The target is corrinoid adenosyltransferase from Desulfatibacillum.

Target sequence: MSIYTGGGDKGKTSLLSGERVSKADPRVEAYGTLDELTAQLGVCRAQLNQFPACAPFAGMIVNIQRDLFRVGMQLSSSPKYWSKLSAPINSDDIQSLEQAIDALEKAFGLPGFFVSPGRTLAGASLHVARTICRRAERQAWAAAGDVESYALILKYINRLSDLLFSLSWTAEIRILLTEELSHGNHDAHL

Starting minibinder: DKEFEEIIKMLESDDEKEVRKGIVRAIFYIKSDDEEIDEDDIKKAKEIIKEVLPKEGFIYLLFPV

All structures and outcomes here are computed, with no measured affinity behind them.

The first candidate is F63Y, in binder helix 4, where the phenylalanine only grazes target R174. This change tends to leave predicted binding alone. Y63 makes a backbone hydrogen bond with R174, to no evident benefit. The starting design remains the template, the best design so far and the base for the next candidate.

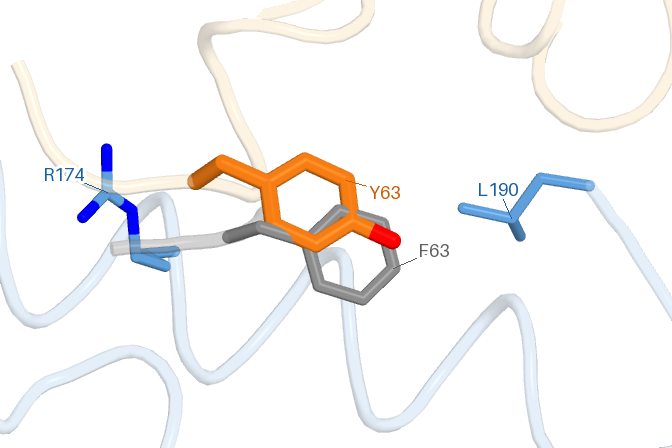
F63Y beside target R174 and L190, with the old side chain gray, the new one orange and the target's residues blue. Dashes in these pictures mark polar contacts in a single prediction; a bond that most other predictions lack is treated as absent in the text.

K31R changes a helix 2 lysine that lies against target L176, forms a salt bridge with E180 and makes a backbone hydrogen bond with R119. Under this variant, the modelled interaction is essentially unaffected. Arginine keeps the L176 and E180 contacts and adds a salt bridge with E179, but loses the R119 bond. Gain and loss may cancel, and the template stands.

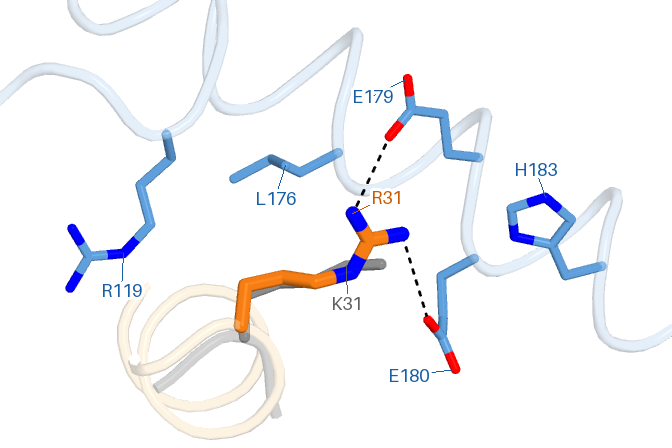
K31R with target R119, L176, E179, E180 and H183.

K46R replaces a helix 3 lysine resting against target E180. The variant's predicted grip is tighter than before. R46 forms a salt bridge with E180 and also reaches H183; elsewhere, binder P54 meets target L181, while binder R20 loses its hydrogen bond to the target K106 backbone. The longer side chain probably pairs more easily with the glutamate in this setting. This becomes the template.

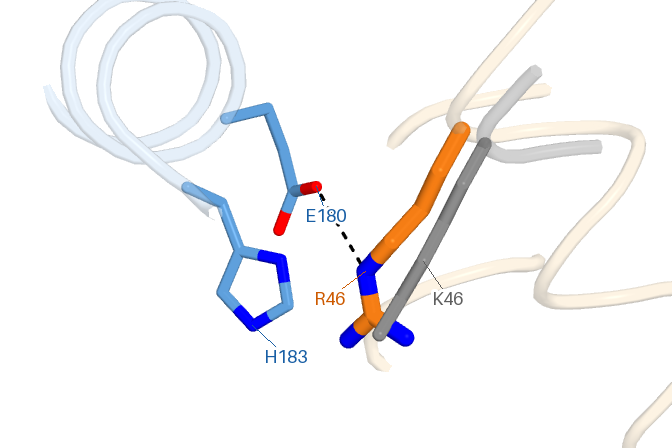
K46R with target E180 and H183.

R46V+K50V+L53I+L62M is evaluated next. In the template, R46 pairs with target E180, K50 hydrogen-bonds to the H183 backbone, L53 touches L177 and L181, and L62 touches L177. The result is predicted to be a far looser binder, and it has no reliable placement on the target. Valines cannot supply the polar contacts and suit a helix less well, but the leucine replacements could also contribute. None of the changes is kept.

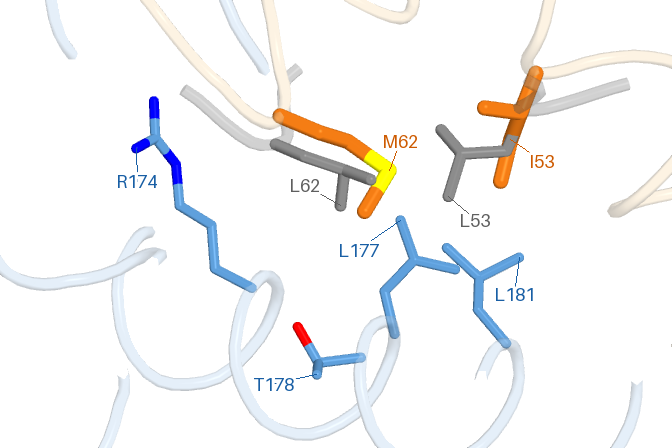
L62M and L53I with target R174, L177, T178 and L181.

I27M+R46K+K50L+V65L alters I27, which sits against target L176, L177 and E180 from helix 2, along with R46 and K50 near E180 and H183. It also alters terminal V65, which just brushes target A103. According to the prediction, the binder becomes much worse at holding the target. No trustworthy arrangement emerges, so there are no new contacts to read. Losing the fit of I27 or the charge of K50 is a plausible cause, though neither is isolated. The template stays.

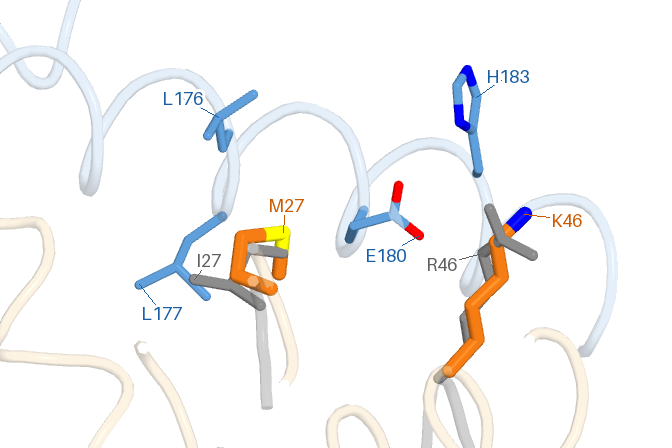
I27M and R46K with target L176, L177, E180 and H183.

The next candidate is F28L+K31R+R46K+P64G. Binder F28 in helix 2 lies among target F113, V115, R119, W169 and I173; K31 and R46 both pair with target E180; and P64, in the tail, touches target P56, F57 and R174. With these changes, the predicted association seems to improve. L28 keeps its predecessor's neighbours except V115, R31 pairs with E179 and E180, and K46 touches E180 without a salt bridge. G64 and binder L62 gain backbone hydrogen bonds with R174, and binder V65 reaches target L104. Glycine may free the tail to settle against the target, although the credit cannot be divided. All four changes enter the template, so arginine at 46 is evidently dispensable here.

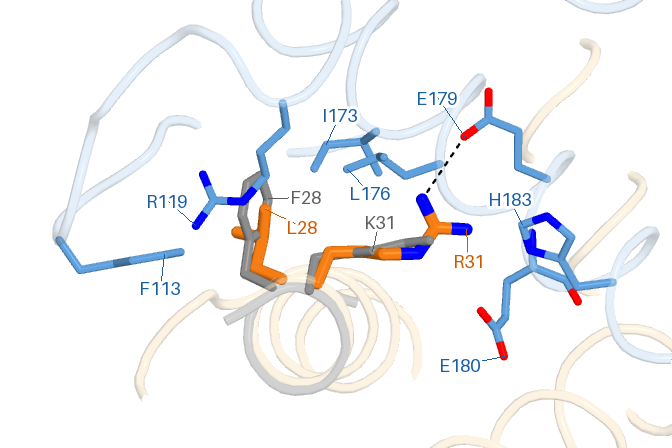
F28L and K31R with target F113, R119, I173, L176, E179 and E180.

In E35P+K50R+F63Y+V65L, loop residue E35 has no lasting target contact, K50 touches target G184, F63 skims R174 and V65 touches L104. Taken together, these changes tend to improve predicted binding. R50 adds a salt bridge with target E180, Y63 meets target A53, and L65 spreads across F57, A103 and L104, while P35 makes no steady contact. Binder L28 and R31 also gain backbone hydrogen bonds with target R119. The added charge pair and fuller hydrophobic coverage are reasonable explanations, particularly as F63Y alone was neutral earlier. The whole set is carried forward.

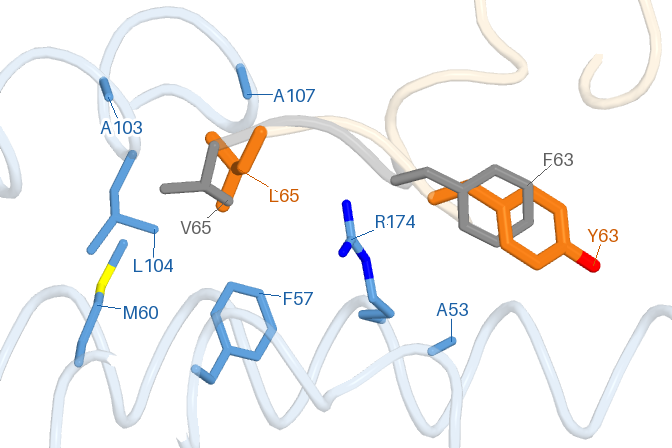
V65L and F63Y with target A53, F57, A103, L104 and R174.

I8M changes a helix 1 residue that makes no steady contact with the target. The computed interaction is about the same under this variant. M8 also stays out of the interface, and one hydrophobic side chain presumably serves much like the other. The template keeps I8.

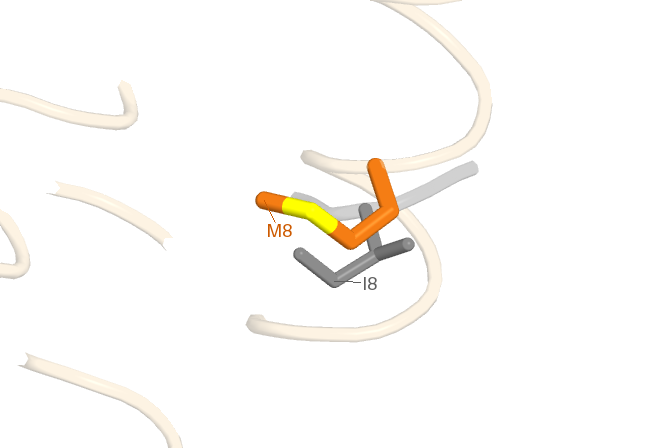
I8M, with no target residue near enough to draw.

L28K+Y60L+Y63R+L65E replaces L28, set among target F113, R119, W169 and I173; Y60, which touches A107 and makes a backbone hydrogen bond with R174; Y63, beside A53; and L65, against F57, A103 and L104. The variant's predicted grip is much looser than before, and the model cannot place it with confidence. Charges at 28 and 65 would be costly to bury against these largely nonpolar patches, which may explain the loss, though the tyrosine changes cannot be excluded. The candidate is dropped.

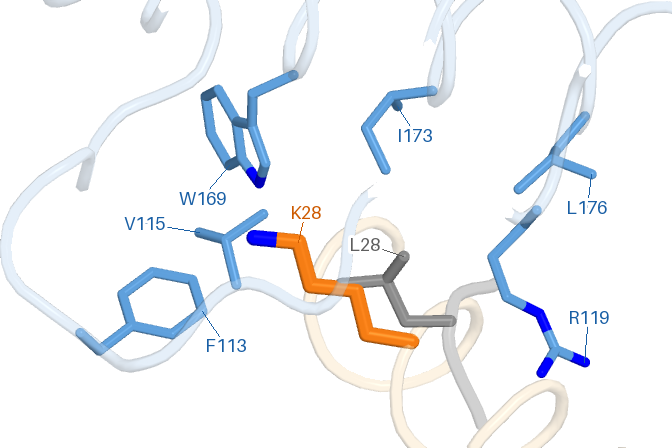
L28K with target F113, V115, R119, W169, I173 and L176.

D33G, in the loop after helix 2, removes an aspartate with no persistent target contact. The resulting binder is predicted to be about as tight as the template. G33 makes no steady contact either, and binder R31 loses its backbone hydrogen bond with target R119, suggesting that this bond matters little. D33 is retained.

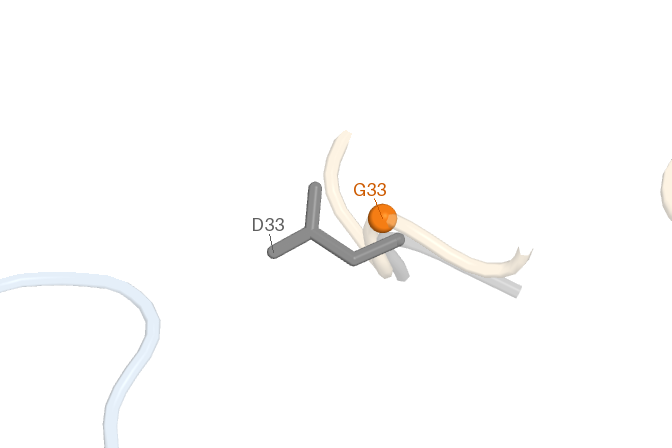
D33G, with no target residue within drawing range.

L28Q changes only the leucine lying among target F113, R119, W169 and I173. According to the prediction, it makes the binder far worse at holding the target. Q28 still touches W169 and hydrogen-bonds to the F108 backbone, but gives up the other neighbours. Helix 2 appears to shift: binder I23 leaves target L177, and binder V24 trades W169 and I173 for F108. Since phenylalanine and leucine both serve at 28, the likely requirement is a hydrophobic side chain, for which a new hydrogen bond is a poor substitute. L28 stays.

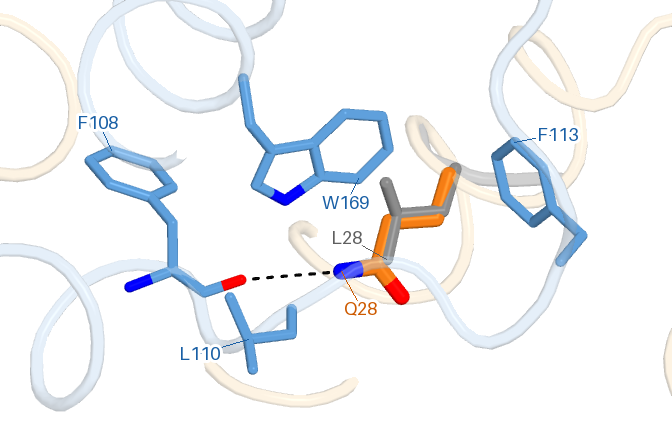
L28Q with target F108, L110, F113 and W169, the old binder laid onto the new pose.

R20Y+R50N+L61Q+Y63D follows. Binder R20 hydrogen-bonds to the target K106 backbone, R50 pairs with E180, L61 lies against F108 and L177 with a backbone bond to R174, and Y63 touches A53. With these changes, the predicted association seems to deteriorate sharply, and no dependable complex is found. Asparagine cannot keep the salt bridge, and glutamine brings a polar group to a hydrophobic contact, but any of the changes may share the blame. The template is unchanged.

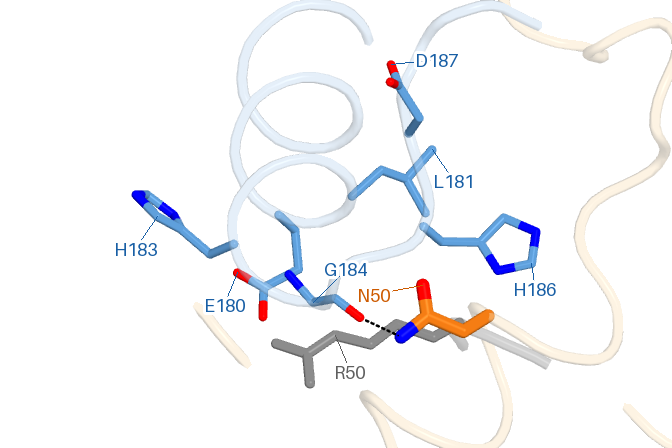
R50N with target E180, L181, H183, G184, H186 and D187.

Consider K43E+A45L+K55Q+I59Q, which changes residues in helix 3, the following loop and helix 4, none in steady contact with the target. The set tends to improve predicted binding. The new residues also stay clear of the target; binder R20 gains contact with target F108, and binder L28 loses W169. These contacts do not explain the gain, which might instead reflect the binder's own fold or surface charge. This becomes the template.

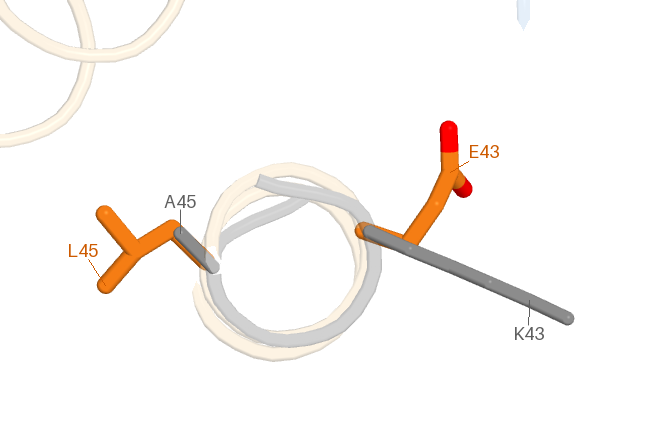
K43E and A45L, with no target residue close enough to show.

I27T changes the isoleucine against target L176, L177 and E180. Under this variant, the modelled interaction is strongly disfavoured. T27 still touches L176 and L177, and it trades E180 for I173, so the list of neighbours reveals little. Threonine is smaller and carries a hydroxyl, and probably covers the leucines less well. The template keeps I27.

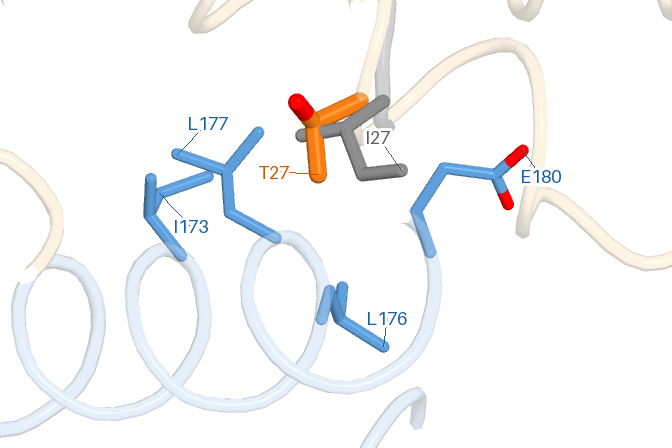
I27T with target I173, L176, L177 and E180.

D33G+P54S+Q59A+L65V combines changes at three positions lacking steady target contact with one at L65, which touches target P56, F57, A103 and L104. The variant's predicted grip is no tighter or looser than before. V65 keeps only P56 and F57, and the other new residues stay out of contact. Binder L28 loses target I173 and its R119 bond, while binder V24 gains F108 and binder I30 gains E180. These shifts may balance, and the changes are not adopted.

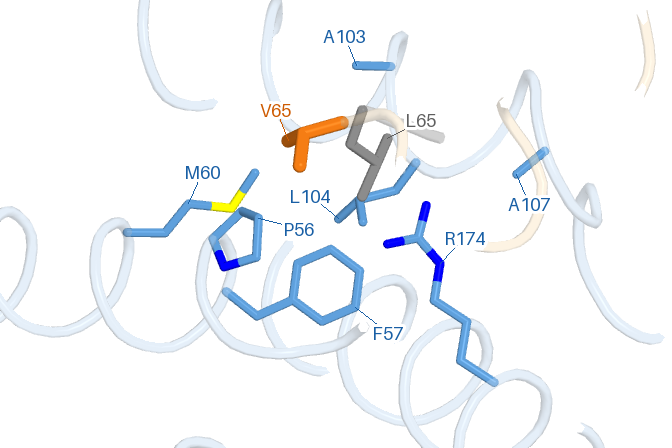
L65V with target P56, F57, A103, L104 and R174.

The best design overall is the template left by K43E+A45L+K55Q+I59Q. It is predicted to bind far better than the start, with a confidently modelled interface, and differs from it by F28L+K31R+E35P+K43E+A45L+K50R+K55Q+I59Q+F63Y+P64G+V65L.

Final sequence: DKEFEEIIKMLESDDEKEVRKGIVRAILYIRSDDPEIDEDDIEKLKEIIREVLPQEGFQYLLYGL

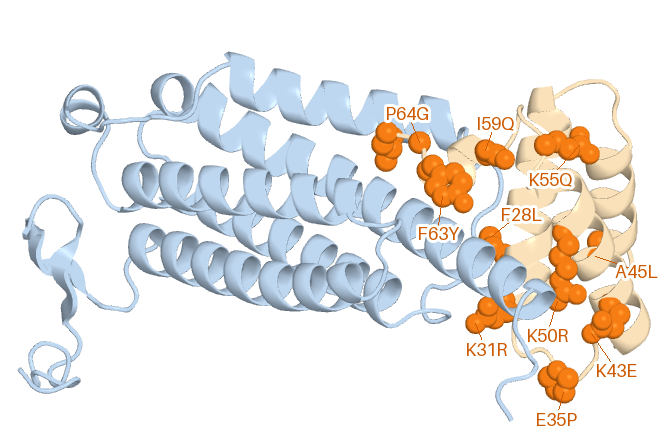
The final complex, with the target pale blue, the binder pale orange and side chains that differ from the start as orange spheres.

The predictions favor a hydrophobic centre. Binder I23, V24, I27 and L28 cover target V115, W169, I173, L176 and L177, while binder L53, L61 and L62 cover target F108, L177 and L181. The clearest evidence is at 27 and 28, which call for sizeable nonpolar side chains; a polar replacement at either is enough to weaken predicted binding greatly.

At the edge, the models favor positive side chains at binder 31, 46 and 50, facing target E179 and E180, with the choice of lysine or arginine depending on context. They also favor backbone hydrogen bonds from binder 60–62 and 64 to target R174, with glycine at 64 and a hydrophobic residue at 65 against target P56 and F57, though these preferences rest on combined changes. On the same grouped evidence, avoid putting charges on the nonpolar patches or removing the positive charge at 50.